User: How can a nanobody grip a site where oily side chains lie among acidic ones, spread over helices and a short strand? The target is a tail assembly chaperone from unclassified Caudoviricetes, possibly just one domain.

Target: MAGFDAGTAVEPMDWDFTTVPGGKGKGTVPEPSTDEMKAFQREFAQIMRDGQKLEVDDDAAMKMTDAEFKKFQGEADKIGERLDVAISKLCKDSPSQEEVATLPFRVKTAFSKWLMEQFSPEGEASGTKK

Starting nanobody: EVQLVESGGGVVQPGRSLRLSCAASGFTISEGFMHWVRQAPGKGLEWIGYIFKGSSTNYNPSLKSLVTISRDDSTNTLYLQMNSLRAEDTAIYYCAKAERISFSYDDPDRLTYWGKGTLVTVSS

The two are predicted to dock like this:
């Protein structure tokens, strides 16, 4: 038996991306420090805000030139890469950036929220987990 | 009224190719983002890709080597070409439309209009 038994400490914080189509890798997330989690939460919020600035409706998108649309796609790809890096950094390369990159973006965001729920300093004593 | 109707599904042998069609009505297919999504038995939705304006496409990296999305504006029809099909490609295939594009391009919750789906079974 490894570690302290306070609910989540009995079962390792395992991840398994092979359960998602195209996902690769599995392992265990080392517990991050409070400072590491706060830094991740700030970066995650910045990534989401920057991503939302890229949202356009169909009418606006139709007015883009081919060059503008290519720039839009590049900026969107960078948002995904920033999230890959942020997740891997928090998790100390388990998962690695490359393993996170195998996930669809919506699964990356779900994994990010799961990490914040599992390692919140106040824990989940109020039952507000989801 | 927006309507999407998929066709071209059926039983196909492994290693073969198949092209699915999606007939669109109630809007001009070239004036927005058109998506393909699939759902294998007992699994969640898996985004395949989108096409926008001319030939600007984006694909799920895990499926990129398998699929090509195209459309014919004169018939207002979206296509999904699938090659080298495997048993794990058995799924219901849907075409779908969003009202906007997001950096979170694989989020089915952003897709507003859906077809009824067409079943593809990859089996000998």
């Amino acid at each position: 038996m490894a570690g302290f038994d306070a609910g989540t400490a009995v079962e390792p914080m395992d991840w398994d991306f092979t359960t998602v189509p195209g996902g690769k890798g599995k392992g265990t997330v080392p517990e991050p420090s409070t400072d590491e989690m706060k830094a991740f939460q700030r970066e995650f919020a910045q990534i989401m805000r920057d991503g939302q600035k890229l949202e356009v409706d169909d009418d606006a998108a139709m007015k883009m030139t081919d060059a503008e649309f290519k720039k839009f796609q590049g900026e969107a790809d960078k948002i995904g890469e920033r999230l890959d890096v942020a997740i891997s950094k928090l998790c100390k390369d388990s998962p690695s950036q490359e393993e996170v990159a195998t996930l669809p973006f919506r699964v990356k965001t779900a994994f990010s929220k799961w990490l914040m729920e599992q390692f919140s300093p106040e824990g989940e004593a109020s039952g507000t987990k989801k | 009224e927006v309507q999407l109707v998929e066709s071209g599904g059926g039983v196909v042998q492994p290693g073969r190719s198949l092209r699915l069609s999606c007939a669109a009505s109630g809007f001009t297919i070239s004036e927005g983002f058109m998506h393909w999504v699939r759902q294998a038995p007992g699994k969640g939705l898996e985004w395949i890709g989108y096409i926008f304006k001319g030939s600007s496409t984006n694909y799920n990296p895990s499926l990129k080597s398998l699929v090509t999305i195209s459309r014919d504006d004169s018939t207002n029809t979206l296509y999904l070409q699938m090659n080298s099909l495997r048993a794990e490609d058995t799924a219901i295939y849907y075409c779908a439309k969003a009202e906007r594009i997001s950096f979170s391009y694989d989020d089915p919750d952003r897709l507003t209009y859906w077809g009824k789906g067409t079943l593809v079974t990859v089996s000998s």

Reply: It has to cover the hydrophobic surface while leaving the charges either paired or wet. Every structure and binding verdict here comes from computation, not experiment. Numbering is sequential along each chain, without an antibody scheme.

At the start, the binder's CDR3 pairs its backbone with target Val56 and Asp58 and sets Phe103 in a hydrophobic pocket. Binder Phe33, Tyr50 and Phe52 gather around target Phe69.

User: What does A98R/R100M do to the binder?

Reply: It is predicted to impair binding severely. Binder Ala98 originally grazes target Asp58, and Arg100 forms a salt bridge with target Glu55 that methionine cannot make. The variant has no reliable pose, so its contacts and the cause remain uncertain.

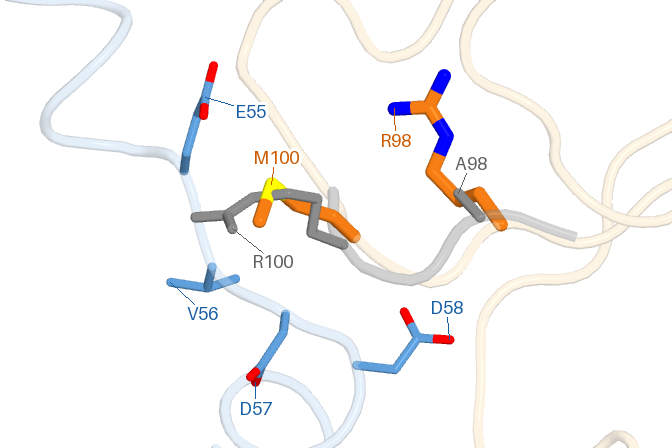
A98R/R100M near target Glu55 to Asp58, with old side chains gray, new ones orange and target residues blue. Throughout, dashed lines are the polar contacts of just the one model drawn; a bond that most other predictions lack is treated as absent in the text.

User: And E99T/R100K?

Reply: Predicted binding is about the same, so the start remains the working design. Threonine keeps the backbone hydrogen bond from binder position 99 to target Asp58. Lys100 lies against target Glu55 and Asp57, though without arginine's salt bridge.

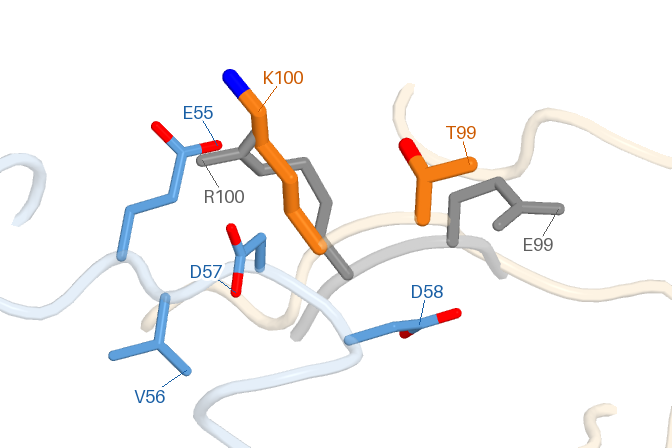
E99T/R100K beside target Glu55, Val56, Asp57 and Asp58.

User: What about S56I, in CDR2?

Reply: The modelled interface improves, and S56I enters the working design. Serine has no lasting contact, whereas isoleucine rests on target Phe69, probably extending the hydrophobic cover over that ring.

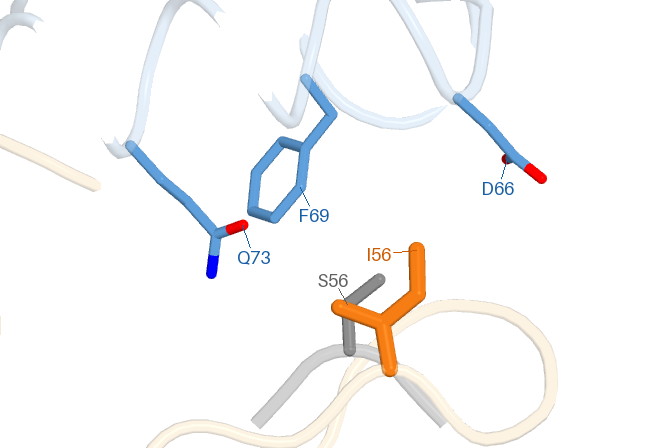
S56I with target Asp66, Phe69 and Gln73.

User: How does R100K/Y105K fare?

Reply: It is expected to hurt and is dropped. Binder position 100 loses its contacts with target Glu55 and Val56. Binder Tyr105, which touches target Ala76 and hydrogen-bonds to Asp77, gives way to a lysine with only an Asp77 salt bridge. Either loss could matter.

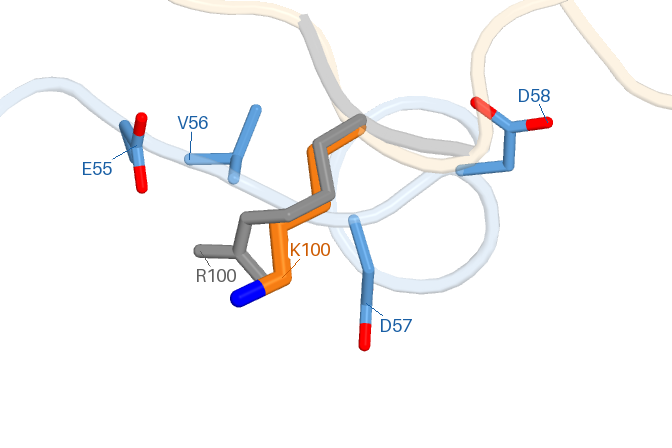
The R100K substitution near target Glu55 to Asp58.

User: What happens with F103I/D107E?

Reply: The modelled interface deteriorates sharply. In the pocket, isoleucine keeps target Gly51, Ala76, Ile79 and Phe105 but misses Leu54. Binder Glu107 still touches target Arg106, without aspartate's salt bridge, and binder Ser104 leaves target Phe105. An underfilled pocket is plausible, but the substitutions cannot be separated.

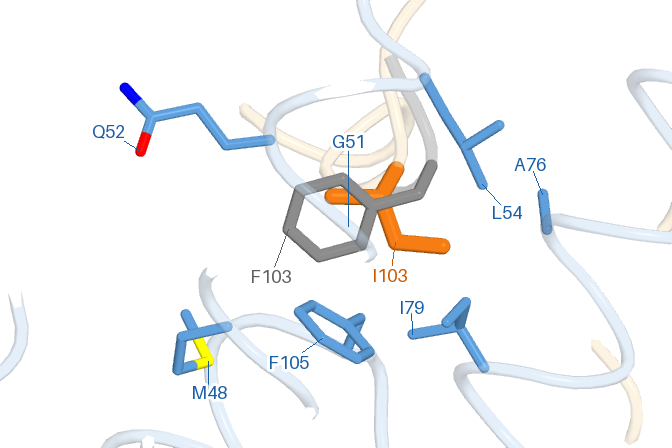
F103I among target Gly51, Leu54, Ala76, Ile79 and Phe105.

User: And E99T alone?

Reply: It is expected to make little difference and is not adopted. The bond to target Asp58 runs through the backbone, which either residue supplies.

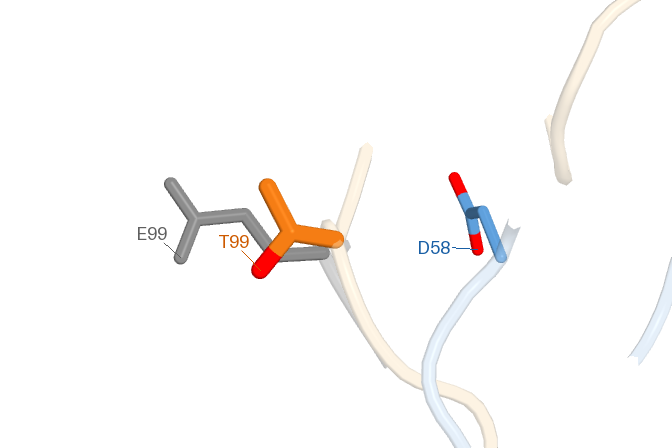
E99T beside target Asp58.

User: What does N58K/S104R do?

Reply: This pair is predicted to improve binding and joins the working design. Binder Asn58 only brushes target Gln73, but lysine reaches a salt bridge with target Asp77. Arg104 contacts target Phe105, as serine does. Binder Ile56 also gains target Asp66, and Phe103 gains a backbone hydrogen bond with target Leu54. The new charge pair may contribute, though neither substitution is tested alone.

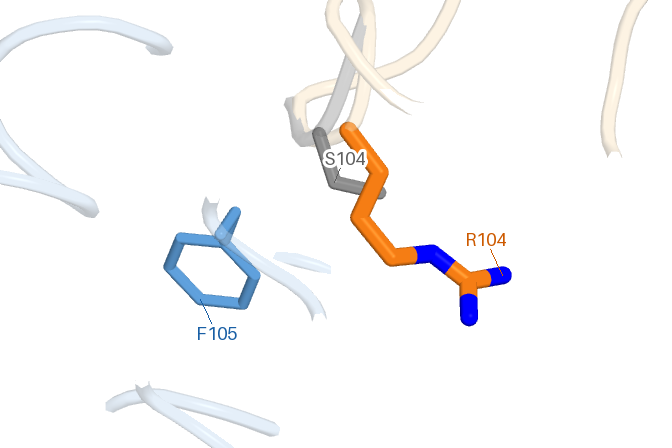
S104R beside target Phe105.

User: What about R100K by itself?

Reply: The modelled interface holds about level, and arginine stays. Lysine keeps contact with target Glu55 and Asp57 but loses the salt bridge, while another appears between binder Asp109 and target Arg106, perhaps compensating.

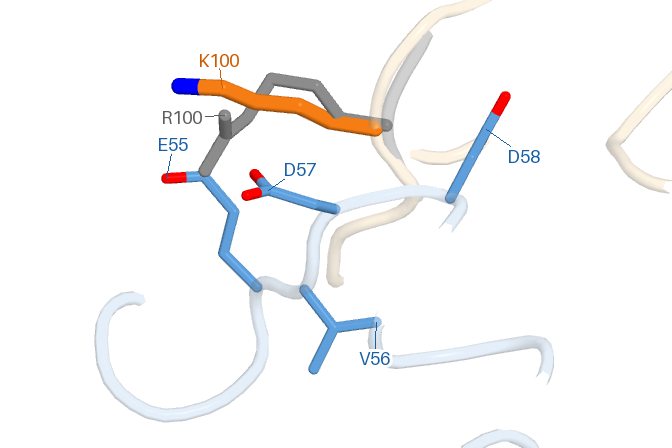
R100K with target Glu55 to Asp58.

User: How about G54S/F103W?

Reply: These are expected to help, and both are carried forward. Where glycine has no steady partner, binder Ser54 hydrogen-bonds to target Asp66. Trp103 retains phenylalanine's contacts and adds target Gly80 and Leu83, suggesting that the larger ring fills the pocket more completely. Binder Ile56, Lys58 and Tyr105 gain target Lys70, Gln73 and Phe105 respectively, while Asp107 stops resting on target Arg106. Credit belongs to the pair.

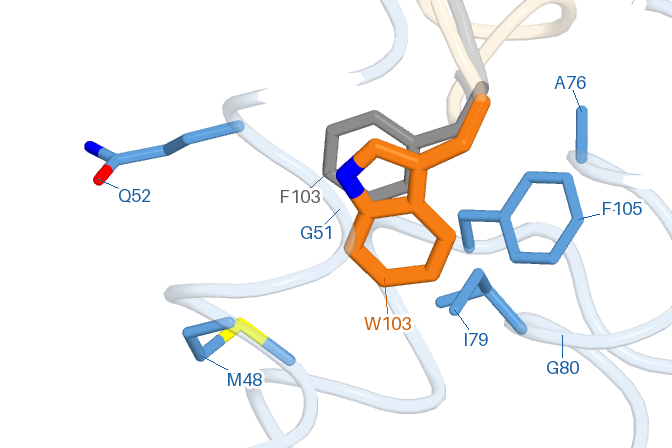
F103W among target Met48, Gly51, Ala76, Ile79, Gly80 and Phe105.

User: And E99T on this background?

Reply: Predicted binding is essentially unchanged, so glutamate stays. The backbone bond to target Asp58 again survives the change of side chain.

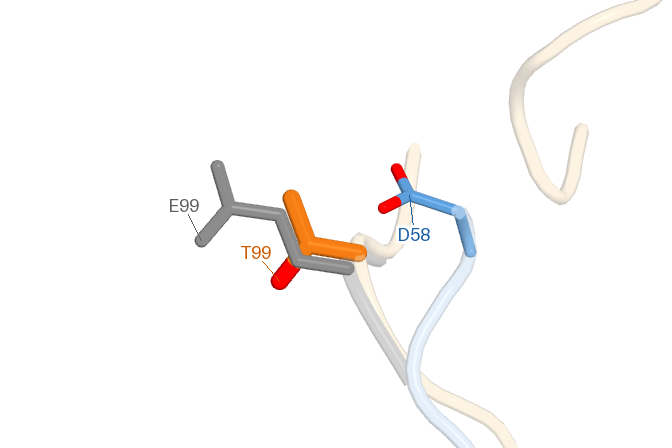
E99T next to target Asp58.

User: What comes of Y105K/P108Y?

Reply: The modelled interface deteriorates. Binder Lys105 turns tyrosine's hydrogen bond with target Asp77 into a salt bridge but gives up target Phe105. Position 108 only skims target Arg106 with either residue. Losing the aromatic contact may outweigh the charge pair and the contacts gained by binder Phe33 and Trp103, though removing proline could also loosen the loop.

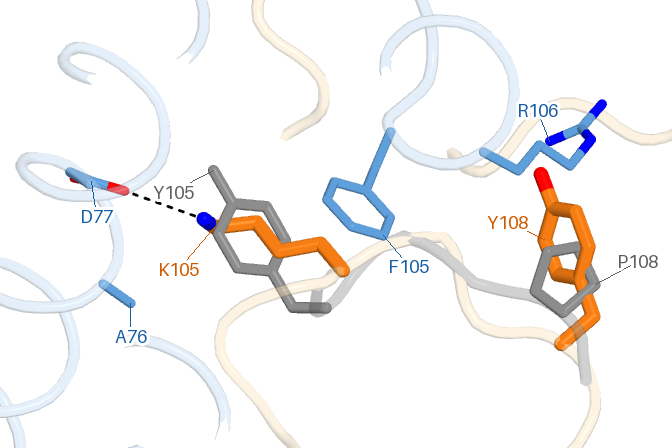
Y105K/P108Y with target Ala76, Asp77, Phe105 and Arg106.

User: What does R100K do now?

Reply: It is expected neither to help nor to hurt, and is left out. The salt bridge to target Glu55 again disappears as binder Asp109 pairs with target Arg106. Binder Phe33 also gains target Asp57, and Trp103 bonds to the backbone of target Gly51.

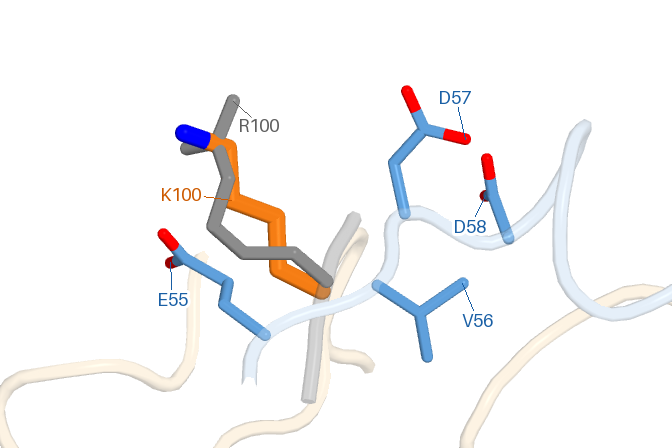
R100K alongside target Glu55 to Asp58.

User: And I101V/Y105K?

Reply: This variant is predicted to impair binding greatly. Valine keeps isoleucine's backbone bond to target Val56 and its contacts with Phe69 and Phe72. Binder Lys105 again pairs with target Asp77 and loses target Phe105. Despite new salt bridges, binder Arg100, Trp103 and Asp106 lose packing against target Glu55, Leu54 and Phe105 respectively, so the whole loop may sit less snugly.

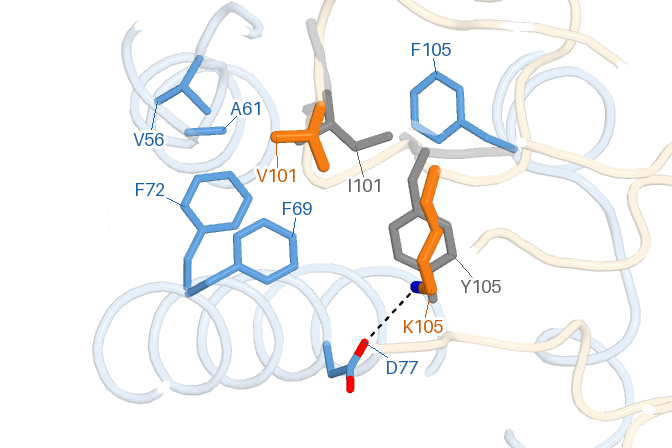
I101V/Y105K with target Val56, Phe69, Phe72, Asp77 and Phe105.

User: What about I101Y?

Reply: It is expected to hurt. Tyrosine preserves isoleucine's contacts and reaches target Ala76, but binder Tyr50 comes off target Phe69, and binder Glu31 off target Met62. The bulkier ring may unsettle the surrounding fit, even as neighbouring hydrogen bonds form.

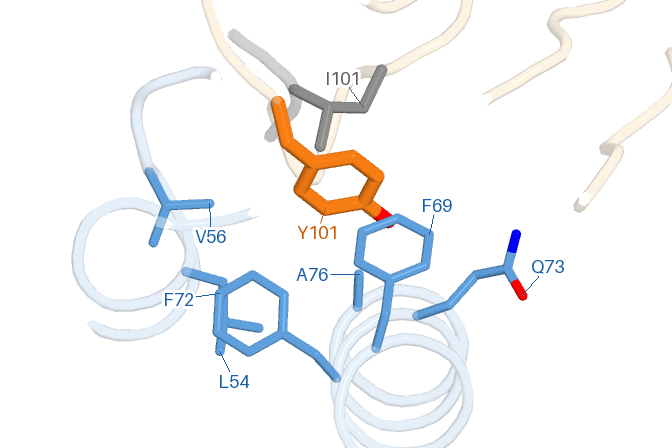
I101Y among target Val56, Phe69, Phe72 and Ala76.

User: How does A98R/I101A turn out?

Reply: The modelled interface deteriorates badly. Binder Arg98, like alanine, scarcely meets target Asp58. Ala101 keeps the bond to target Val56 but loses Phe69 and Phe72, and bonding to target Asp58 shifts from binder Glu99 to Ala101. Lost hydrophobic contact is a likely cause, although A98R may share the blame.

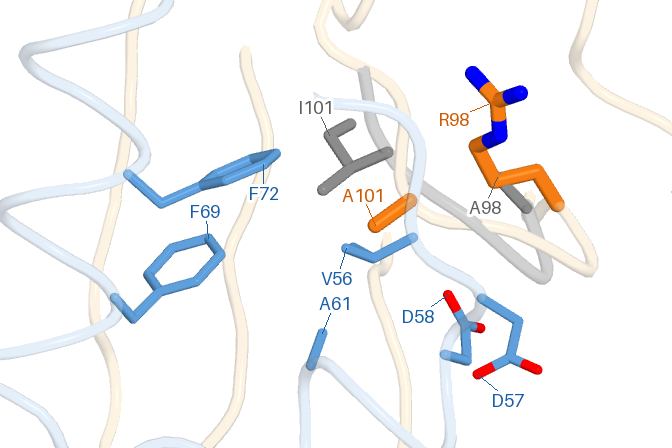
A98R/I101A with target Val56, Asp58, Phe69 and Phe72.

User: And K53Q?

Reply: It is predicted to impair binding. Glutamine keeps the hydrogen bond to the backbone of target Met64 but loses lysine's contact with Met62, which binder Glu31 and Phe52 also leave. Lysine's long carbon chain probably helps enclose that methionine.

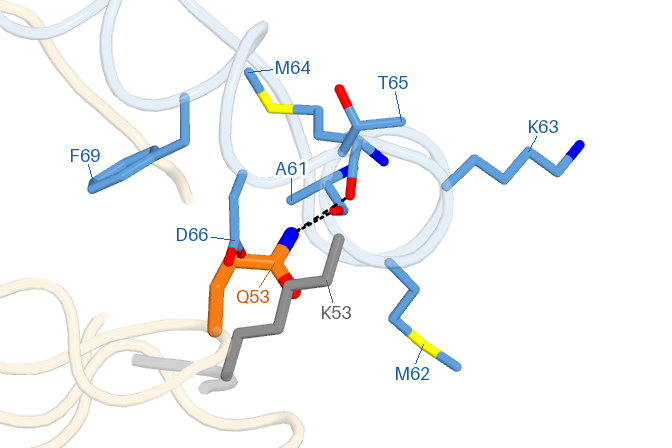
K53Q near target Ala61, Met62, Met64 and Phe69.

User: What does Y50I/R100N do?

Reply: It is expected to hurt severely. It removes the binder tyrosine that touches target Phe69 and hydrogen-bonds to Gln73, along with the arginine paired with target Glu55. No trustworthy pose emerges, so what the replacements do is unknown.

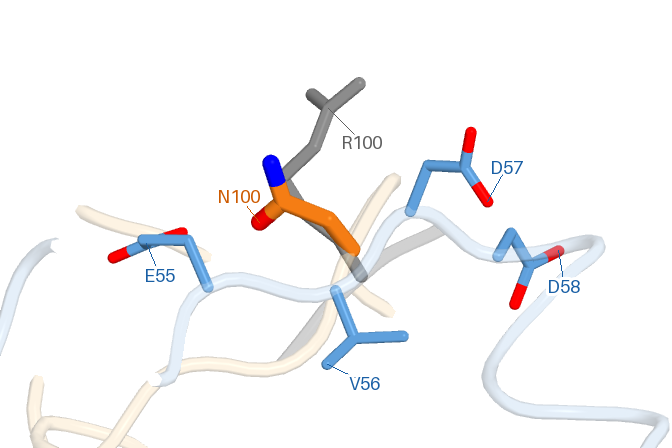
R100N near target Glu55 to Asp58.

User: Which design is best overall?

Reply: The working design, carrying G54S/S56I/N58K/F103W/S104R, is predicted to bind far better than the start, and its interface is modelled with confidence.

Final nanobody: EVQLVESGGGVVQPGRSLRLSCAASGFTISEGFMHWVRQAPGKGLEWIGYIFKSSITKYNPSLKSLVTISRDDSTNTLYLQMNSLRAEDTAIYYCAKAERISWRYDDPDRLTYWGKGTLVTVSS

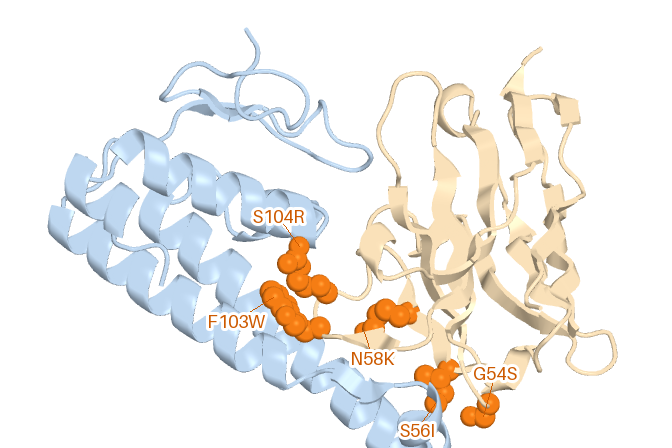
The final complex, with the target pale blue, the binder pale orange and side chains that differ from the start as orange spheres.

User: So what does this target want from a binder?

Reply: The predictions favor a CDR3 whose backbone pairs with target Leu54, Val56 and Asp58 while its side chains cover the hydrophobic surface nearby. That means a large aromatic at binder position 103 for the pocket, isoleucine at 101 against target Phe69 and Phe72, and probably tyrosine at 105.

In CDR2 they favor a hydrophobic residue at 56 joining Tyr50 and Phe52 around target Phe69, and lysine at 53 against target Met62. Binder Ser54 and Lys58 offer polar partners to target Asp66 and Asp77, although they, like Trp103 and Arg104, are supported only as members of pairs. Binder position 99 tolerates threonine, and 100 tolerates lysine.

The predictions argue against tyrosine at 101 and glutamine at 53. Less certainly, because the evidence comes from paired substitutions, they disfavor smaller residues at 50, 101 or 103, an uncharged residue at 100, arginine at 98, lysine at 105 and tyrosine at 108. Acidic as this site is, a new salt bridge appears to be a poor trade for close hydrophobic packing.